# Substitutions at a Nanobody Paratope for a Pectinatus Deoxynucleoside Kinase

The target is the deoxyadenosine/deoxycytidine kinase from Pectinatus; the sequence shown may be one domain of it.

Target sequence: MIITVVGICASGKSTLVKGLRNFGYDAHNIAQEHSCVQKLWQKNQPDLLILLDAQLVSVQKRRRPSWTQERIDIQHERLLNARENCNLYIQTDTLSIDQVLTKAIDYIKNYHIIAAN

Starting nanobody: QVQLVEYGGGSVQAGGYLRLSCVASGSSISILDVGWYRQAPGKERELVASIIGKVQKDYADSVKGRFTISRDNAKNTVYLQMNSLKPEDTAVYYCAARLGFSPGYDYWGQGTQVTVSS

Both the complex structures and the judgements of binding below are computed, not measured in the laboratory. Residues are numbered sequentially along each chain as shown, not by an antibody numbering scheme.

## K54I/G100E

Due to K54I/G100E, the interaction is predicted to be undermined, and the starting nanobody remains the parent. In that parent, K54 in CDR2 lies against the target's N85, while G100 in CDR3 uses its backbone to hydrogen-bond the target's R83. The model does not place either new side chain reliably, so their contacts cannot be read. Isoleucine is probably a poorer partner than lysine for the polar N85, but the two substitutions arrive together and the loss cannot be divided between them.

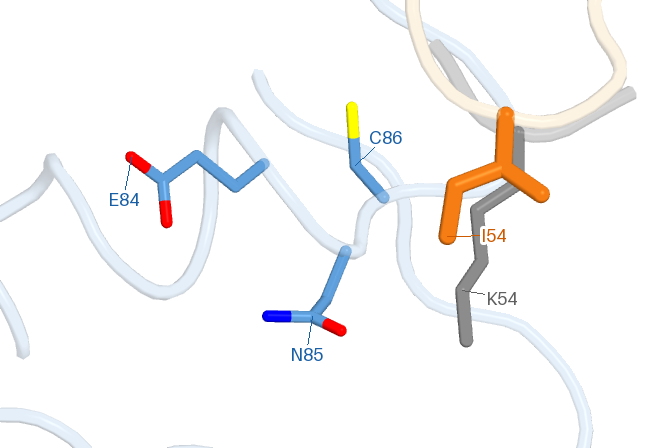
Close-up of K54I, with the old side chain in gray, the new one in orange and the target's N85, E84 and C86 in blue. These views use one predicted model apiece and draw its polar contacts as dashes; the description keeps to bonds found in a majority of the models.

## Q56V/F101Q

With Q56V/F101Q, the candidate is predicted to hold the target far less firmly than the parent, which stays in place. Q56, in CDR2, rests on the target's L88 and hydrogen-bonds the backbone of Y89 through its side chain. F101, in CDR3, is buried among L51, D53, H76, L79, L80, R83 and Y89 of the target. The candidate's pose is too uncertain to show what replaces these contacts. Valine cannot make the side-chain hydrogen bond and glutamine brings polarity to a largely nonpolar contact, so either change could plausibly contribute; the pair does not say which matters more.

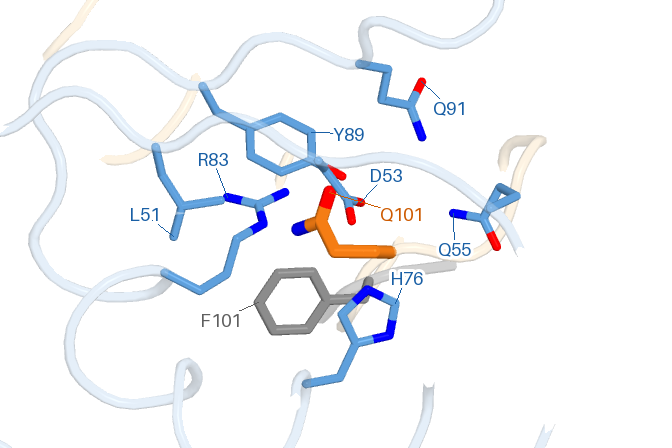
Close-up of F101Q, laid onto the earlier design's pose, with the target's L51, D53, Q55, H76, R83, Y89 and Q91.

## S102Y

Computationally, the candidate carrying S102Y binds unfavorably compared with the parent, which is kept. S102 sits in CDR3, where it only just reaches the target's Q91. The tyrosine that replaces it settles into no lasting contact with the target, and nearby R98 of the binder loses its hydrogen bond to Q91. The likely reason is size: a bulky ring seems to disturb this part of the loop without finding a surface of its own.

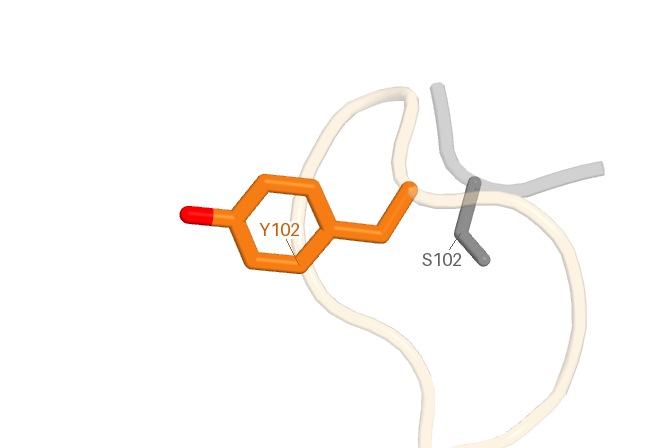
Close-up of S102Y, in which no target residue is close enough to be drawn.

## D33E/R98V

Due to D33E/R98V, the interaction is predicted to be severely undermined, and neither substitution is carried forward. In the parent, D33 of CDR1 forms a salt bridge with the target's R83. R98 of CDR3 hydrogen-bonds the target's Q91, although it also lies near R83, which has the same charge. Glutamate keeps the negative charge of aspartate on a longer side chain, whereas valine can neither carry charge nor hydrogen-bond through its side chain. The loss of that polar group is a reasonable suspect, but the modelled pose is unreliable and the pair leaves the blame unassigned.

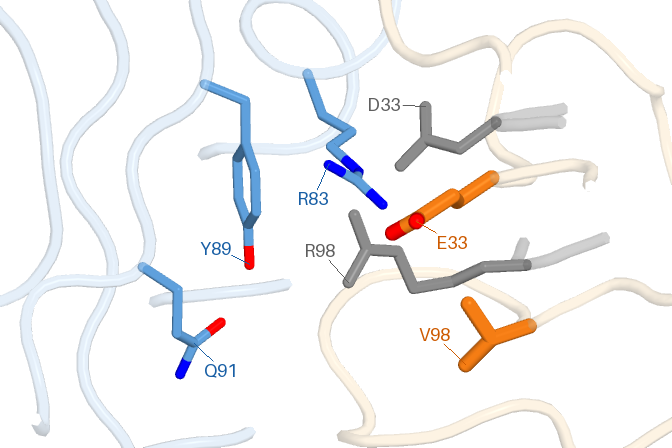
Close-up of R98V and D33E, with the target's R83, Y89 and Q91.

## D33S/F101R

With D33S/F101R, the candidate is predicted to hold the target far less firmly than the parent, which is retained. D33 supplies the salt bridge to the target's R83, and F101 fills the contact surface bounded by L51, H76, L79, L80 and Y89, with D53 and R83 also in reach. Serine has no charge with which to answer R83, and arginine puts a second positive charge near it. Unfavorable electrostatics are therefore a likely cause, though the new contacts are not resolved with confidence and the two effects cannot be separated.

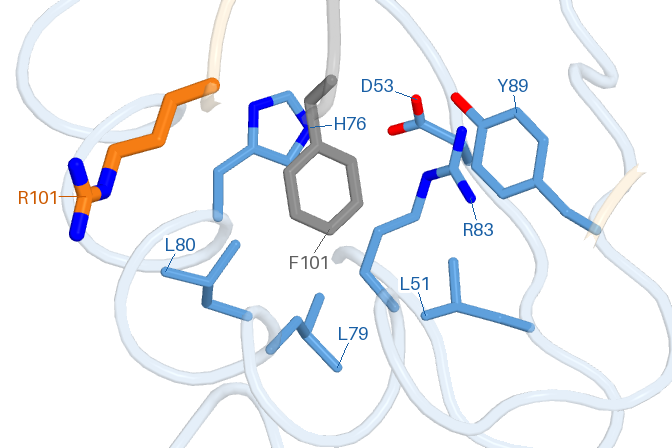
Close-up of F101R, laid onto the earlier design's pose, with the target's L51, D53, H76, L79, L80, R83 and Y89.

## I52N

Computationally, the candidate carrying I52N binds unfavorably compared with the parent, and isoleucine stays. I52, in CDR2, lies against the target's Y89, a strand residue whose ring offers a broad, mostly nonpolar face. Asparagine at the same position keeps no stable contact with the target. This suggests that the smaller, polar side chain is a poor substitute for a greasy one beside Y89.

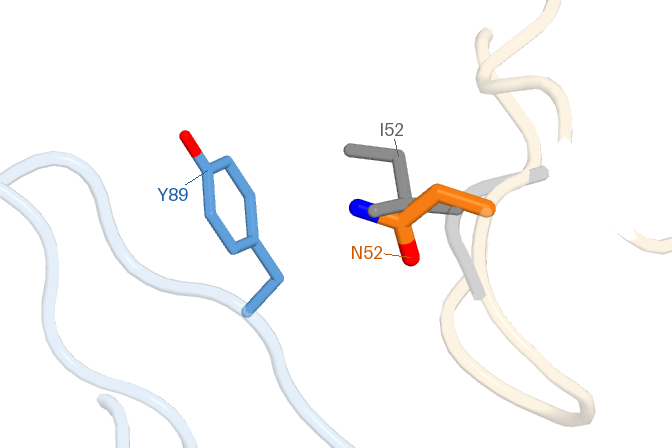
Close-up of I52N, with the target's Y89.

## G53R

Due to G53R, the interaction is predicted to be undermined, so the parent keeps its glycine. G53 sits in CDR2 and makes only marginal contact with the target's R83 and C86. Arginine is far larger and positively charged, and the model does not settle on a trustworthy position for it. Repulsion from R83 is a plausible explanation, since the substitution places like charge in the same neighborhood.

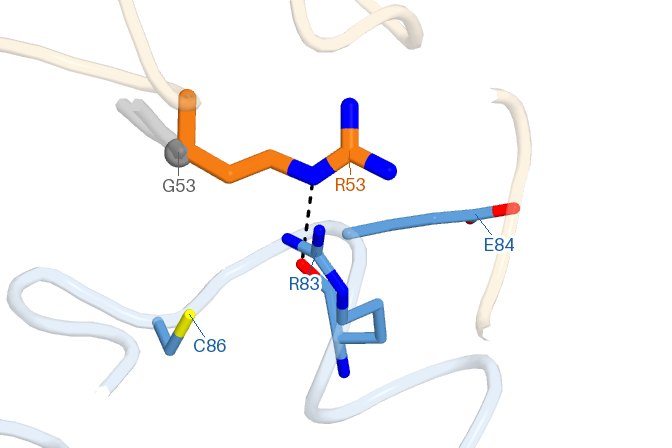
Close-up of G53R, with the target's R83, E84 and C86.

## Q56E/F101Q

With Q56E/F101Q, the candidate is predicted to hold the target far less firmly than the parent, which does not change. Q56 contributes its contact with the target's L88 and its side-chain hydrogen bond to the backbone of Y89; F101 contributes the large CDR3 contact around L79, L80 and Y89. Glutamate is close to glutamine in size but negatively charged, and glutamine at 101 again replaces an aromatic ring with a polar chain. The new interface is not confidently modelled. Both candidates with F101Q fare very poorly, which fits a need for a nonpolar residue there, but position 56 changes each time as well.

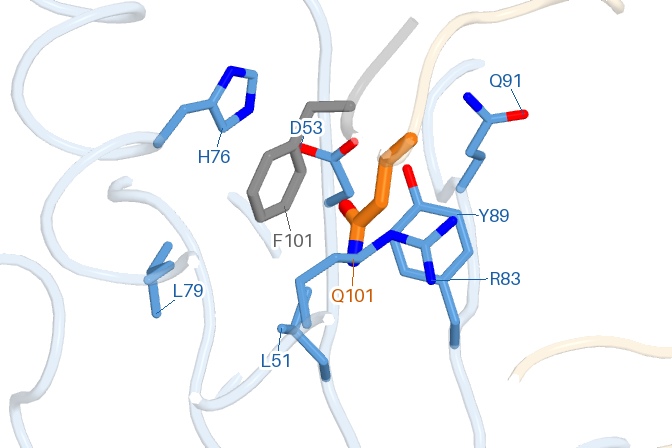
Close-up of F101Q, laid onto the earlier design's pose, with the target's L51, D53, H76, L79, R83, Y89 and Q91.

## R98G

Computationally, the candidate carrying R98G binds far less favorably than the parent, and arginine is kept. R98 of CDR3 has a mixed role: it hydrogen-bonds the target's Q91 while sitting near the positively charged R83. Glycine removes the unfavorable charge pairing, but it also removes the side chain that could reach Q91. The pose is uncertain, yet the size of the predicted loss suggests that the polar contact is worth more than the repulsion costs. This substitution stands alone, so it shows that losing R98 can be harmful without any change at D33.

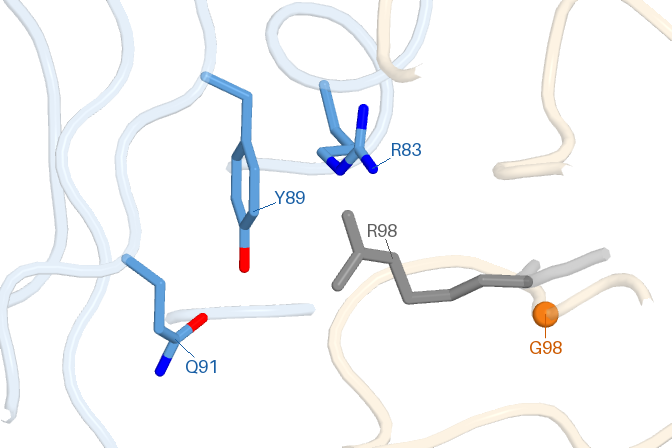
Close-up of R98G, with the target's R83, Y89 and Q91.

## V55F

Due to V55F, the interaction is predicted to be reinforced, and the phenylalanine is carried into a new parent. V55, in CDR2, only grazes the target's N87 and Y107. F55 lies firmly against N87, and its neighbor K54 exchanges its looser contact with N85 for a hydrogen bond to that residue. The larger aromatic side chain probably helps by covering more of the target's loop surface than valine can.

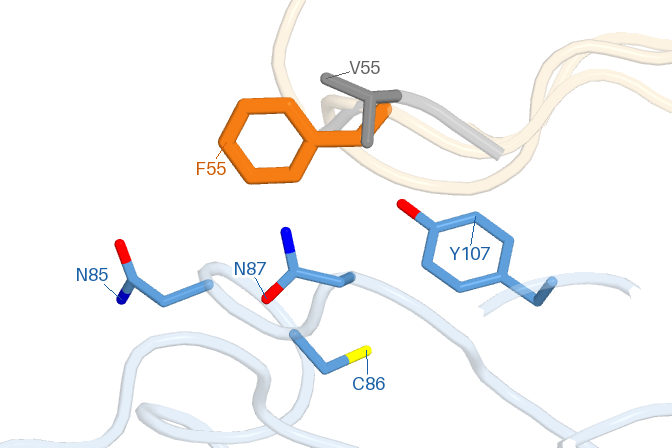
Close-up of V55F, with the target's N85, C86, N87 and Y107.

## F101H

With F101H, the candidate is predicted to hold the target far less firmly than the parent, which keeps phenylalanine. In this parent, F101 still nestles among the target's L51, D53, H76, L79, L80, R83 and Y89, and its backbone also hydrogen-bonds Q55. Histidine is aromatic too, but smaller and more polar, and its placement is not modelled with confidence. The result suggests that a ring alone is insufficient here and that its nonpolar character matters.

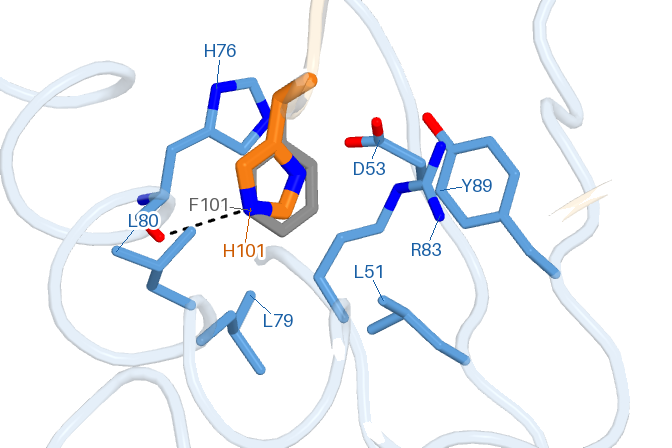
Close-up of F101H, with the target's L51, D53, H76, L79, L80, R83 and Y89.

## F101L

Computationally, the candidate carrying F101L binds far less favorably than the parent, so the phenylalanine remains. The site is the same CDR3 contact with L51, H76, L79, L80 and Y89 of the target. Leucine is nonpolar like phenylalanine, but it lacks the flat aromatic ring and fills less space. No dependable pose emerges to show the new contacts. A likely reading is that leucine leaves part of this surface unfilled, so hydrophobicity alone is also not enough.

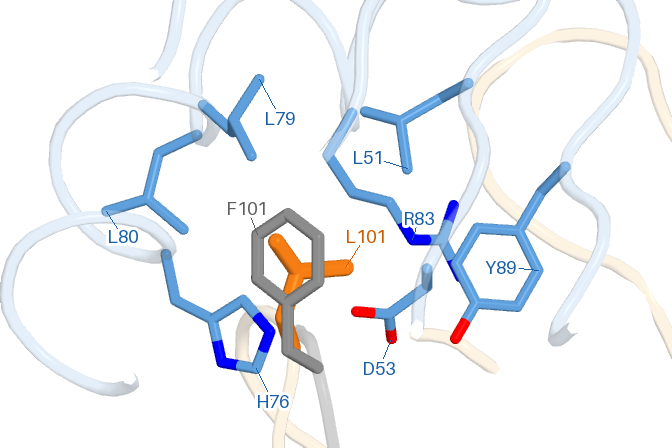
Close-up of F101L, with the target's L51, D53, H76, L79, L80, R83 and Y89.

## G100Y

Due to G100Y, the interaction is predicted to be reinforced, and Y100 joins F55 in the new parent. G100 of CDR3 offers the target only a backbone hydrogen bond to R83. Y100 gives that up but lays its side chain across L80, R83 and E84 of the target's helix. In CDR2, K54 gains a backbone-to-backbone hydrogen bond with E84 and rests against it, while F55 moves from N87 to N85. The added aromatic surface is the probable source of the gain, with the CDR2 rearrangement perhaps helping.

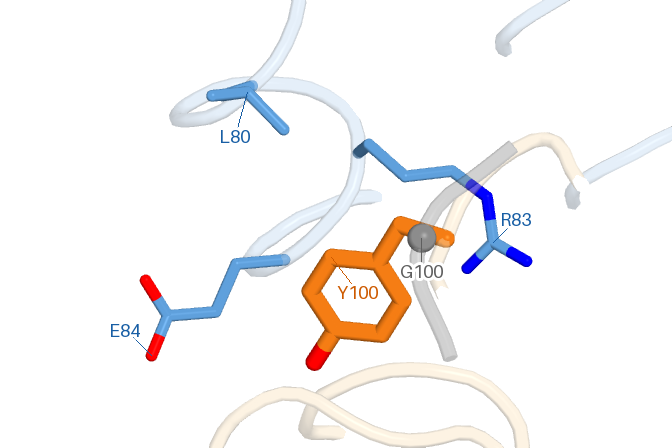
Close-up of G100Y, with the target's L80, R83 and E84.

## D33S

With D33S, the candidate is predicted to hold the target less firmly than the parent, which keeps its aspartate. D33 is the CDR1 partner of the target's R83 in a salt bridge. S33 makes no lasting contact, and the whole pose shifts: the backbones of I29 and I31 now hydrogen-bond R83, and L32 leans on it, while K54 leaves E84 and Y100 leaves L80. R98 also moves away from R83. The new CDR1 contacts evidently do not compensate in the prediction, probably because none supplies the lost negative charge.

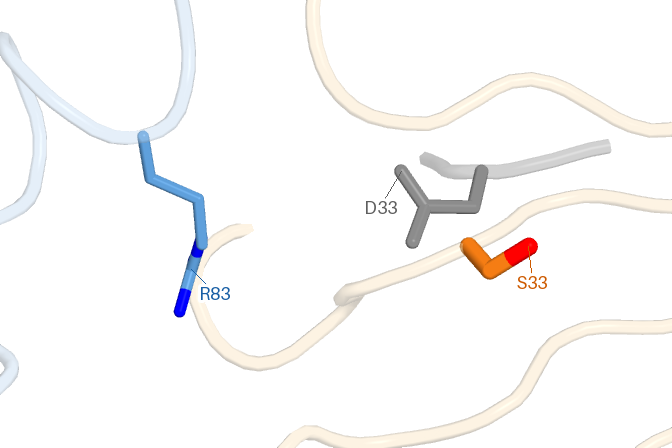
Close-up of D33S, with the target's R83.

## F101Y

Computationally, the candidate carrying F101Y binds unfavorably compared with the parent, and phenylalanine is retained. Y101 keeps every contact that F101 makes and adds a side-chain hydrogen bond to the backbone of the target's L79. Elsewhere, Y100 loses its contact with L80, and the backbone of S102 loses a hydrogen bond to Q91. The contacts therefore give no simple account of the drop. One possibility is that the extra hydroxyl is costly to bury in a mostly nonpolar site, even with a hydrogen bond.

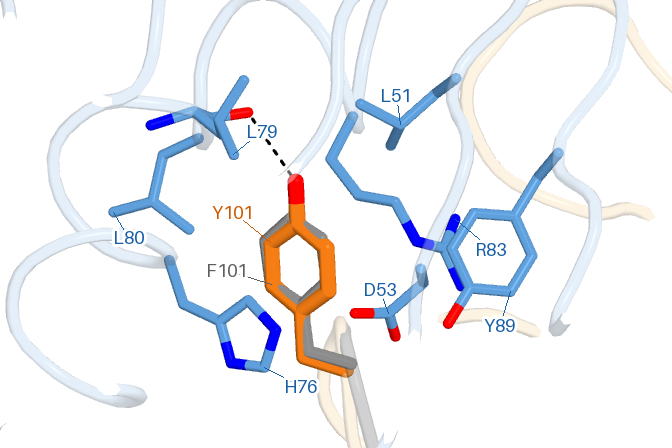
Close-up of F101Y, with the target's L51, D53, H76, L79, L80, R83 and Y89.

## Y100E

Due to Y100E, the interaction is predicted to be undermined, and tyrosine stays in the parent. Y100 spans the target's L80, R83 and E84. E100 still touches L80, and its backbone hydrogen-bonds R83, but its negative charge now lies close to that of E84. The backbone hydrogen bond between K54 and E84 disappears, and F55 swings from N85 back to N87. Repulsion between the two glutamates is the likeliest reason for the loss.

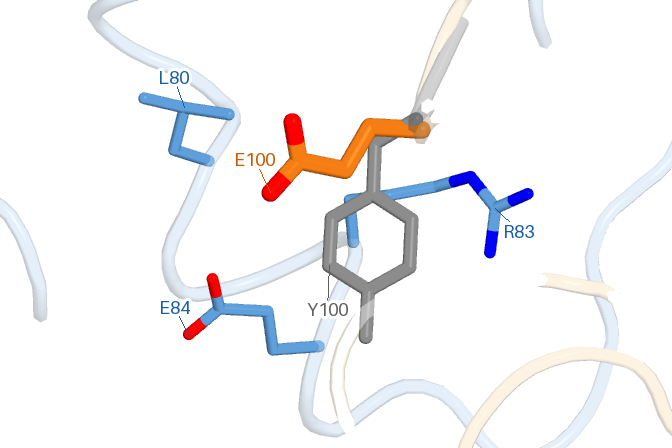
Close-up of Y100E, with the target's L80, R83 and E84.

## K54R/L99R

With K54R/L99R, the candidate is predicted to hold the target more firmly than the parent, and both substitutions are carried forward. R54 preserves the backbone hydrogen bond with the target's E84 and the contact against it, and adds a hydrogen bond to N85. At position 99 in CDR3, neither leucine nor arginine has a stable target contact. The backbone hydrogen bond from S102 to Q91 is lost, evidently without outweighing the benefit. The additional polar contact at 54 may explain the gain, but R99 has not been tested apart from it.

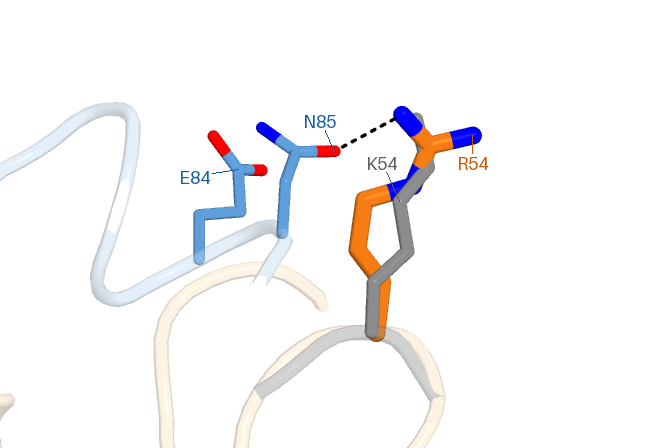
Close-up of K54R, with the target's E84 and N85.

## R54N

Computationally, the candidate carrying R54N binds unfavorably compared with the parent, which keeps R54. Asparagine retains the backbone hydrogen bond with the target's E84, the contact against it and the hydrogen bond to N85, and even gains a side-chain hydrogen bond to the backbone of E84. The listed contacts thus do not explain the decline. What asparagine lacks is arginine's positive charge, which plausibly suits a position beside the negatively charged E84.

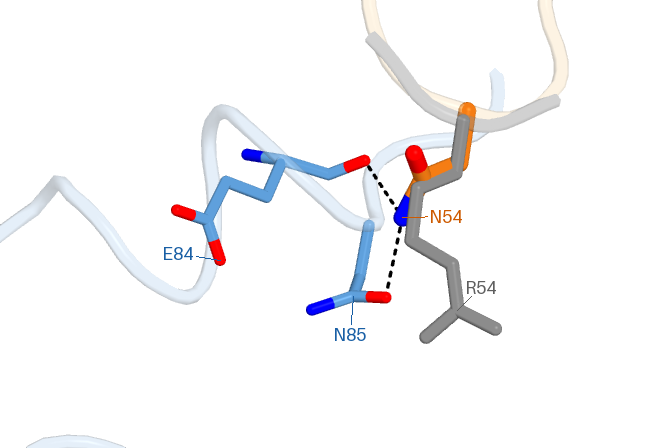
Close-up of R54N, with the target's E84 and N85.

## The overall best design

The best candidate overall is the last parent, carrying V55F, G100Y, K54R and L99R. It is predicted to bind far better than the starting nanobody, with a confidently modelled interface.

Final nanobody: QVQLVEYGGGSVQAGGYLRLSCVASGSSISILDVGWYRQAPGKERELVASIIGRFQKDYADSVKGRFTISRDNAKNTVYLQMNSLKPEDTAVYYCAARRYFSPGYDYWGQGTQVTVSS

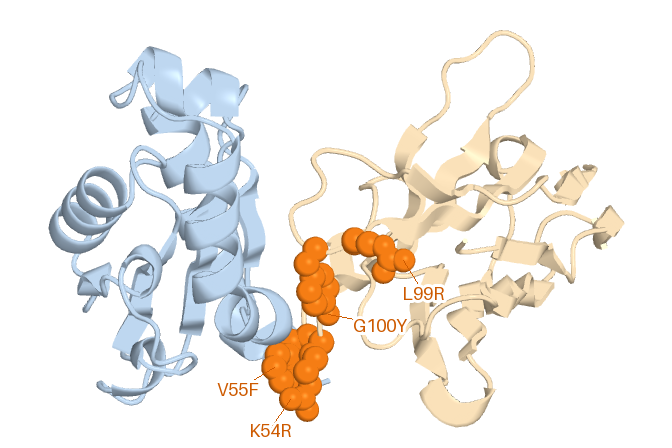
The whole final complex, with the target in pale blue, the binder in pale orange and the side chains that differ from the start as orange spheres.

## What this target wants from a binder

The predictions favor a binder centered on phenylalanine at 101, set against the target's L51, H76, L79, L80 and Y89. Leucine, histidine and tyrosine each fall short there on their own, which argues for a side chain that is both aromatic and nonpolar. Glutamine and arginine also appear only in poor candidates, though always with a second substitution.

Around that center, the target's R83 calls for a negative partner, and D33 provides it; serine is predicted to be worse, while glutamate remains unresolved because it was tried only alongside R98V. R98 is worth keeping for its hydrogen bond to Q91 despite its closeness to R83. A nonpolar residue at 52 suits Y89, and a large aromatic one at 55 suits the loop around N85 and N87.

At 100, tyrosine is favored over both glycine and glutamate along the helix face formed by L80, R83 and E84. Position 54, beside E84 and N85, appears to prefer a long, positively charged side chain. Arginine is favored over asparagine, but its advantage over lysine is entangled with L99R, whose own value is unknown.

The predictions advise against added negative charge near E84, added positive charge near R83, as at 53, and bulk at 102. Q56 makes useful-looking contacts with L88 and Y89, but its replacements were tested only together with F101Q, so its importance remains open.